Client: My target is a flavin reductase from Eubacteriales, possibly just one domain of it.

Target sequence: MNRFSPLPATAWNPVFDRIGKDWMLISASDGARENVMTASWGGIGVVWNRPVAVCLIRPERFTFPLAEAASRLALSFLPSSRRDALTFCGRESGRDHPDKFAAAGLTVLHDGGVPYPAEAETVLLCRKLYASDLCAERFLDPEIPRTCYRTGGLHRVYVCEIEKVLKKG

Starting nanobody: QVQLVETGGGLVQPGGSLKLSCAASGSISRFDVVGWYRQAPGKQRELVATMNGAGSTYSEDSVKGRFTISRDNAKNTVYLQMNSLKPEDTAVYYCNAFRFDVRGENYWGQGTQVTVSS

Backbone model:
């Protein structure tokens, strides 16, 4: 039999579960302050012949002005035993936690000024290449703004080159 | 918009059991996290247990082995089975569901009182 069999979209590559189910931390510093937030949306791919990460950050997140000021940021993937930190960093704002790494029970490390948690199993150290705002009038599927942006909160999209991968040995 | 309603609280003696239910007015399968929090009088609300979209769970050390979070997506209901209850478990228990990446997708229930007293 040479017919194709269907496969759920999220089953053909582990990145869908790694980001969408296991989540990631996005962290950045403007040189004076640093912060960390949880994201369950994003992407990994190849654009402009570079390995890239796609990061989405809503303007009201405390991390947003830091990510805007920074040329680099980090994406971190924690072990399942630290889901508490991922939950905390997604629920709590850095506005209310001056040292959000510590409040989440995370130990901050730095690579060239880019903060990341020591507890990560994998860290993607990235440099921003391109940024654009999602625009309401450009959605071709009208269900997206109705279900995801009903009260606003259109993300800024960053396409970032993955310059270094740190992996715990 | 989703409404969460907790039931199953009450008065129970130490060592007893209760099962809390959190009925959602809509689908709970889309949320990144569903979970239970509790708040004792004069204290901050604290995490009890969570479950992510893949079904993996997390529980605070003070309740590990005694409390189990579960859910039934078909019934849009989240549960907390509480065994071996202690007086320090006395609190209002709140159901929570949220998504990290969507504004305004963080819902709390009204809470249900659990009192553990002899």
């Amino acid at each position: 039999m040479n017919r194709f069999s269907p496969l759920p979209a999220t089953a053909w590559n582990p990145v869908f579960d790694r980001i969408g189910k296991d989540w990631m931390l996005i962290s950045a510093s403007d040189g004076a302050r640093e912060n960390v937030m949880t994201a369950s949306w994003g992407g990994i791919g190849v654009v402009w012949n570079r390995p890239v990460a796609v990061c989405l950050i809503r303007p009201e997140r405390f991390t947003f002005p830091l990510a805007e000021a920074a040329s680099r940021l980090a994406l971190s993937f924690l072990p399942s035993s630290r889901r508490d930190a991922l939950t905390f960093c997604g629920r709590e704002s850095g506005r209310d936690h001056p040292d959000k790494f510590a409040a989440a029970g995370l130990t901050v490390l730095h690579d060239g000024g880019v903060p990341y948690p020591a507890e990560a199993e994998t860290v993607l150290l990235c440099r921003k290449l391109y940024a654009s705002d999602l625009c309401a009038e450009r959605f071709l599927d009208p269900e997206i703004p109705r279900t995801c942006y009903r009260t606003g909160g259109l993300h800024r999209v960053y396409v970032c080159e993955i310059e270094k991968v740190l992996k715990k040995g | 918009q989703v409404q969460l309603v907790e039931t199953g609280g009450g008065l129970v003696q130490p060592g007893g059991s209760l099962k809390l239910s959190c009925a959602a007015s809509g689908s709970i399968s889309r949320f990144d996290v569903v979970g239970w929090y509790r708040q004792a009088p004069g204290k901050q609300r604290e995490l009890v247990a969570t479950m992510n979209g893949a079904g993996s769970t997390y529980s605070e050390d003070s309740v590990k082995g005694r409390f189990t979070i579960s859910r039934d997506n078909a019934k849009n209901t989240v549960y907390l089975q509480m065994n071996s209850l202690k007086p320090e478990d006395t609190a209002v228990y709140y159901c929570n569901a949220f998504r990290f990446d969507v504004r305004g997708e963080n819902y709390w229930g009204q809470g249900t009182q659990v009192t553990v007293s002899s």

What is the site like?

Consultant: It is mostly loops and helices, with aromatic surface at target W23 and W41 and several arginines, including R58, R61 and R91. Nanobody numbering here is sequential along the chain. All structures and binding changes are a model's predictions rather than observations. Each step is compared with the reference, the best design so far.

Client: What does D101→L/R103→N do in CDR3? D101 hydrogen-bonds to target S40, W41 and H155, while R103 pairs with target E60 but sits near R58.

Consultant: The predicted effect is strongly negative, and no reliable pose emerges. Leucine cannot make aspartate's side-chain hydrogen bonds, which may contribute.

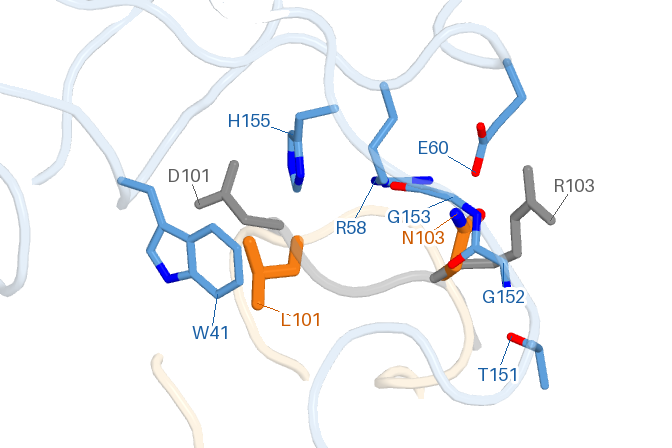
D101→L/R103→N near target W41, R58 and E60, with old side chains gray, new ones orange and target residues blue. Each close-up shows one of several predicted models, with close polar atoms joined by dashes; the text goes by what most predictions agree on, which may be fewer bonds.

Client: And D32→L/A54→K/R103→H? In CDR1, D32 hydrogen-bonds to target S40; in CDR2, A54 rests against target K21.

Consultant: This design is far less likely to bind, by the model, and its placement is uncertain. A lost hydrogen bond or a lysine facing target K21 could be responsible.

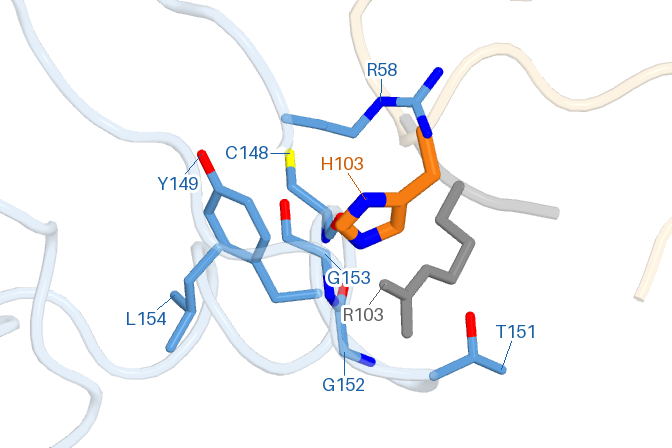
R103→H near target R58, Y149 and T151.

Client: What about D32→S/N96→R? N96, in CDR3, only grazes target R91.

Consultant: Again the predicted effect is heavily negative, with no dependable pose. Removing an acid and adding a base plausibly suits this arginine-rich site poorly.

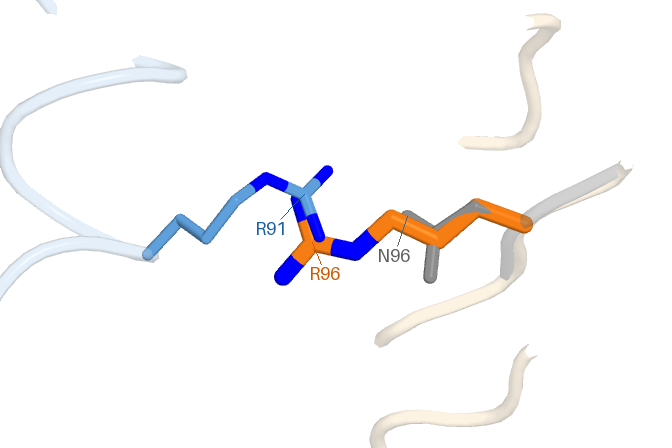
N96→R beside target R91.

Client: Next is F100→Y/R103→E. F100, in CDR3, packs against target W23, T38 and G90.

Consultant: By the model, binding becomes much less likely. Without a trustworthy pose, contacts cannot say which mutation is responsible.

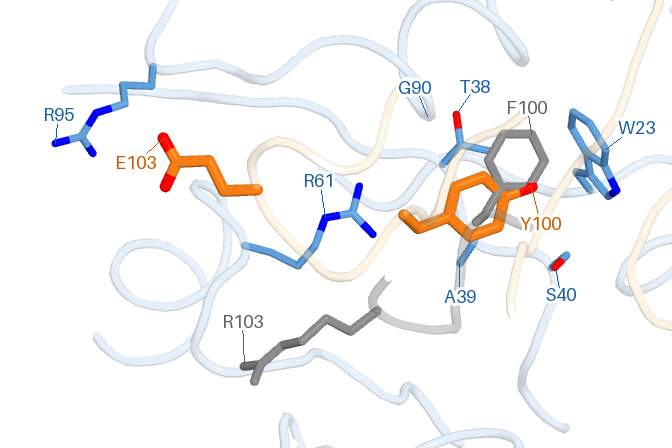
F100→Y/R103→E with target W23, T38, R61 and R95.

Client: Suppose the step is N96→Q/F100→Y, with R103 left beside target E60?

Consultant: That also has a large negative predicted effect and no settled pose. Both tyrosine designs fare badly, so its hydroxyl may fit poorly here, though it is never tested alone.

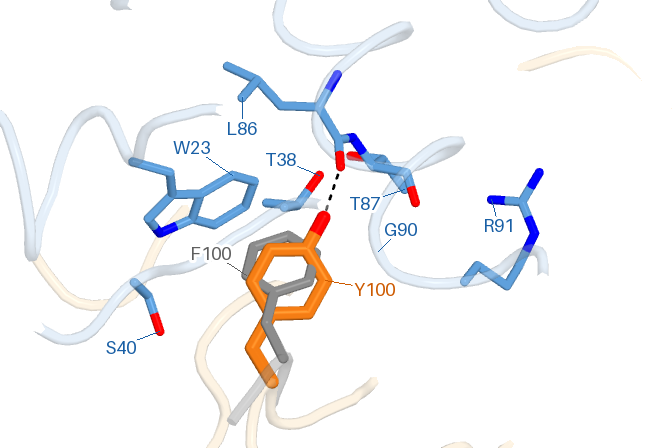
F100→Y among target W23, T38 and G90.

Client: How about S56→A/R103→E/N106→E? S56 in CDR2 brushes target R83, and N106 in CDR3 brushes target R91.

Consultant: It is less likely to bind, by the model. The pose shifts: A56 meets target K21, E103 pairs with target R95, and E106 with target R91. Meanwhile, binder F100 and D101 lose hydrogen bonds to target R58 and S40, respectively. The new salt bridges apparently do not compensate.

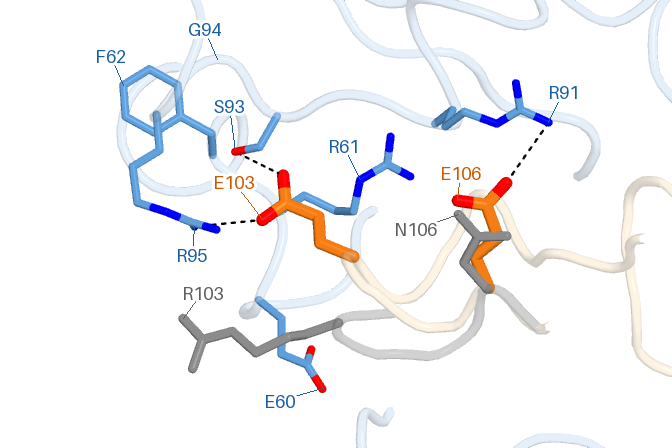
R103→E/N106→E near target R91, S93 and R95.

Client: And Y58→Q/N96→L/F100→S? Binder Y58, in CDR2, lies against target D84.

Consultant: The predicted effect is sharply negative, with no convincing placement. Two aromatic rings disappear together, and serine is probably too small and polar to cover target W23.

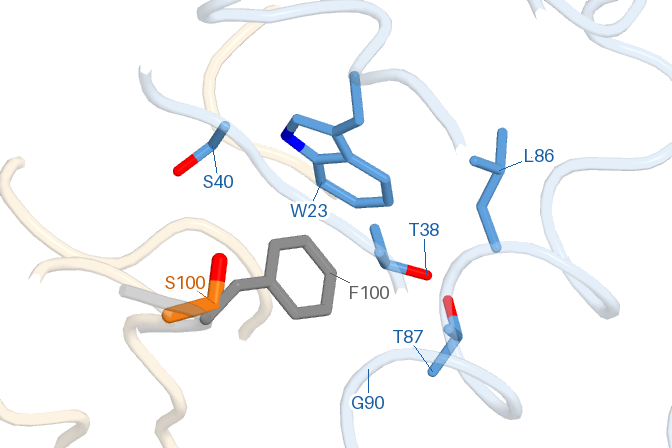
F100→S near target W23, T38 and G90.

Client: What about A54→D/R103→E, changing the residues beside target K21 and E60?

Consultant: This design is more likely to bind, by the model, and becomes the reference. In a shifted pose, E103 forms a salt bridge with target R95, binder D101 forms one with target R61, and D54 only skims target K21. Binder D32 loses its bond to target S40. Added negative charge probably suits the basic surface, but E103 also appears in two poorer designs, so its companions matter.

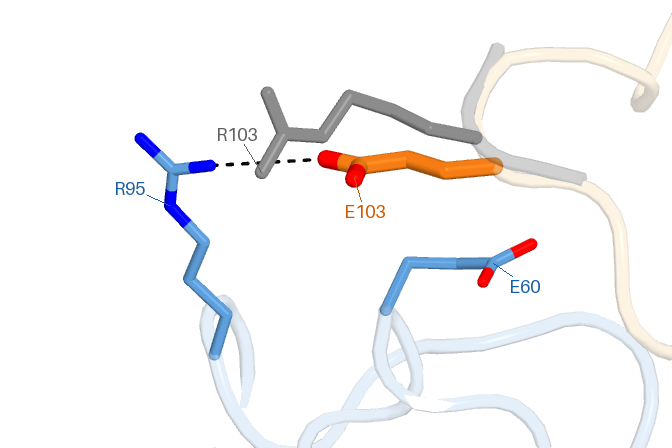
R103→E with target E60 and R95.

Client: From there, S56→A/N106→K? S56 now grazes target K21, and N106 packs against target R91.

Consultant: The predicted effect is roughly neutral, so the reference stays. A56 leans on target K21, while K106 keeps the R91 contact and pairs with target E92. Lysine's proximity to that arginine may offset its salt bridge.

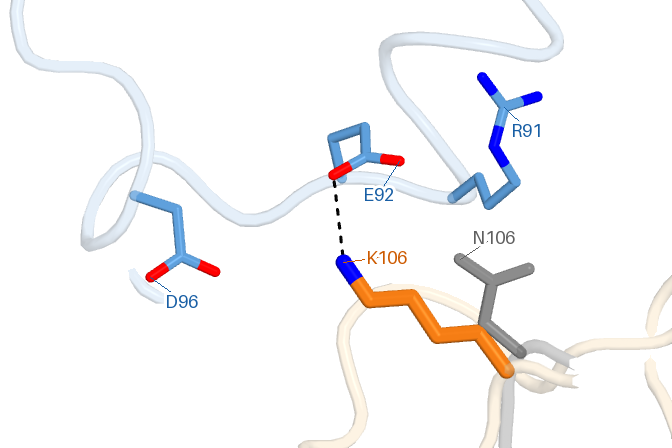
N106→K near target R91, E92 and D96.

Client: Then S56→M/Y58→Q/E103→Q? Y58 now rests on target R83, and E103 pairs with target R95.

Consultant: Binding is far less likely, by the model. M56 touches target K21, Q58 still meets R83, and Q103 lies against E60 without the R95 salt bridge. Losing that charge and the tyrosine ring could both matter.

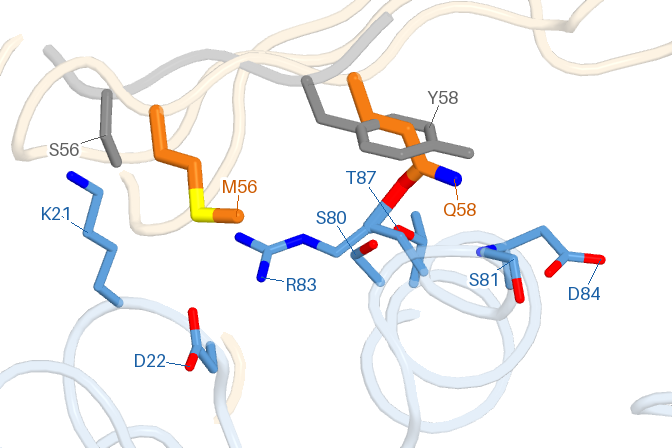
S56→M/Y58→Q near target K21, R83 and D84.

Client: What follows from F98→E/D101→Y? In CDR3, F98 covers target T87, G90 and R91, while D101 contacts target R58 and pairs with R61.

Consultant: The predicted effect is strongly negative, leaving no reliable pose. The step gives up both a packing ring and a salt bridge; an acid elsewhere seemingly replaces neither.

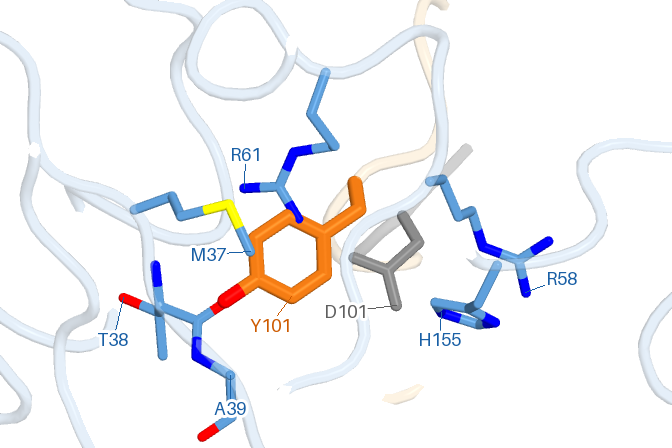
D101→Y near target R58, R61 and H155.

Client: Consider N52→S/F100→L/G104→D. N52, in CDR2, touches target W23 and hydrogen-bonds to R83. F100 contacts target W23, T38, S40 and G90, while G104 in CDR3 has no lasting contact.

Consultant: The predicted effect is positive, and all three are carried forward. S52 keeps the bond to target R83. L100 still packs against target W23, T38 and G90, and its backbone bonds to R61. D104 pairs with target R95, and binder E103 gains a salt bridge to target R61. Better charge matching is a plausible reason, although no mutation is isolated.

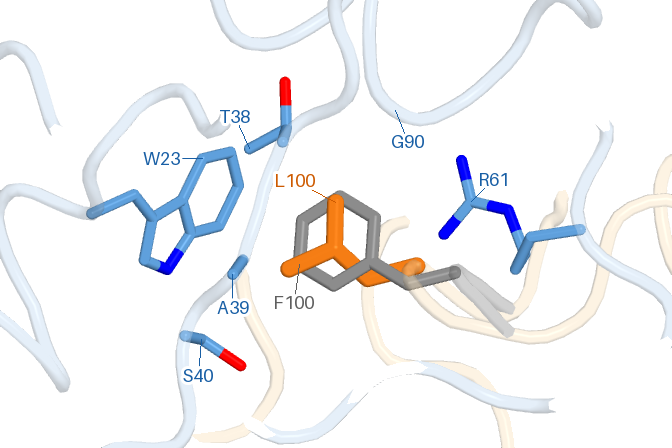
F100→L among target W23, T38, R61 and G90.

Client: And T50→V/L100→I? T50, in CDR2, lightly touches target T87, and L100 sits against target W23, T38 and G90.

Consultant: By the model, this is more likely to bind, so it becomes the reference. V50 remains marginal, and I100 keeps target W23, T38 and the R61 backbone bond. Binder Y58 gains a hydrogen bond to the backbone of target S81. Slightly different seating may help, but the contacts offer no clear explanation.

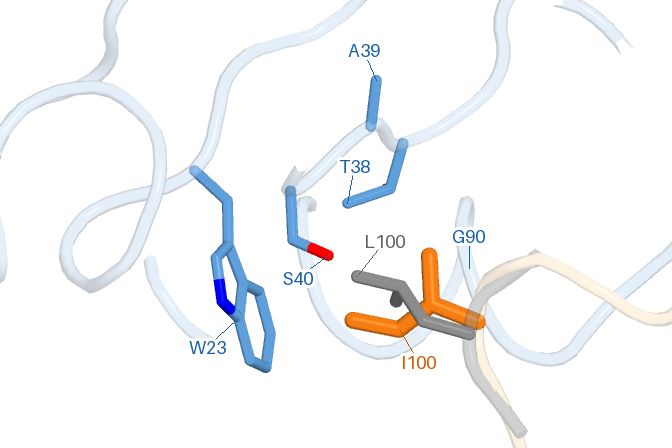
L100→I near target W23, T38 and G90.

Client: What about Y58→N/D101→N? Y58 bonds to target S81 and packs against R83 and D84. D101 pairs with target R58 and R61 and bonds to H155.

Consultant: The predicted effect is negative. N58 hardly reaches target R83 and D84, while N101 trades the salt bridges for hydrogen bonds to target S40 and the H155 backbone. Similar shape apparently cannot replace charge, though the missing ring may matter as much.

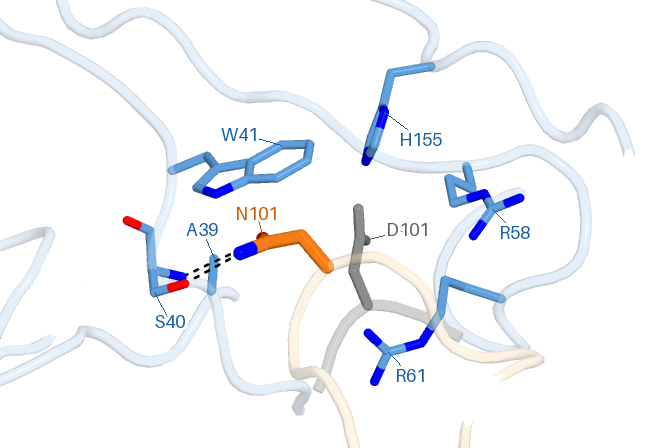
D101→N among target S40, W41, R58, R61 and H155.

Client: And I100→F/V102→W? I100 packs against target W23 and T38, and V102 in CDR3 just brushes target R58.

Consultant: It is about as likely to bind, by the model, so the reference stays. F100 adds target S40 and G90, and W102 spreads over target W41, R58, Y149 and H155. However, binder D101 loses its salt bridge with target R58, perhaps cancelling the extra packing.

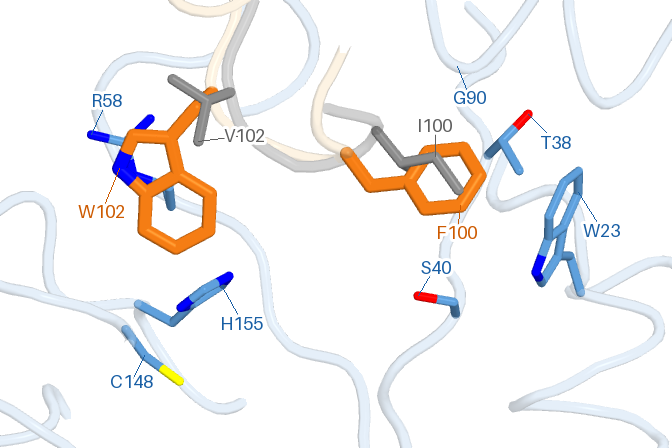
I100→F/V102→W with target W23, T38, R58 and H155.

Client: Which design comes out best?

Consultant: The one carrying T50→V/N52→S/A54→D/F100→I/R103→E/G104→D. It is far more likely to bind than the start, by the model, and its interface is confidently predicted.

Final nanobody: QVQLVETGGGLVQPGGSLKLSCAASGSISRFDVVGWYRQAPGKQRELVAVMSGDGSTYSEDSVKGRFTISRDNAKNTVYLQMNSLKPEDTAVYYCNAFRIDVEDENYWGQGTQVTVSS

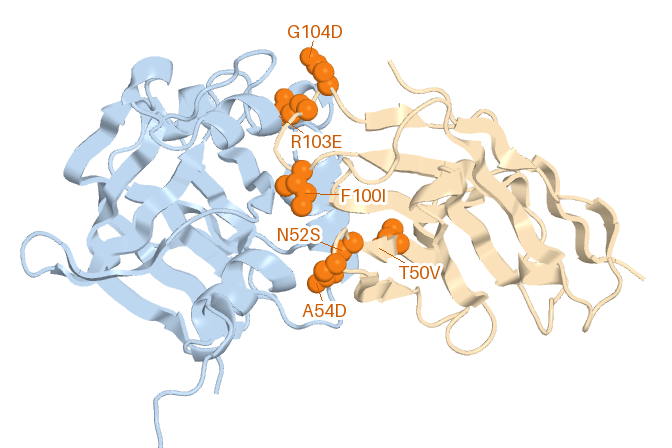
The final complex, with the target pale blue, the nanobody pale orange and the changed side chains as orange spheres.

Client: So what does this target want from a binder?

Consultant: The predictions favor an acidic CDR3 with well-placed hydrophobic packing. Binder D101 pairs with target R58 and R61, and E103 with target R61 and R95. Binder position 100 suits isoleucine, leucine or phenylalanine against target W23 and T38. Aromatic residues hold the other side: binder F98, with framework Y37 and W108, packs against target R91, while binder Y58 lies on target R83 and D84, and the small, polar S52 hydrogen-bonds to that R83.

The predictions disfavor neutralizing binder D101 or E103, putting tyrosine or serine at 100, and removing the rings at 58 or 98, although each comes bundled with other mutations. Extra bulk or an extra salt bridge does not guarantee a predicted gain, especially when existing contacts are lost.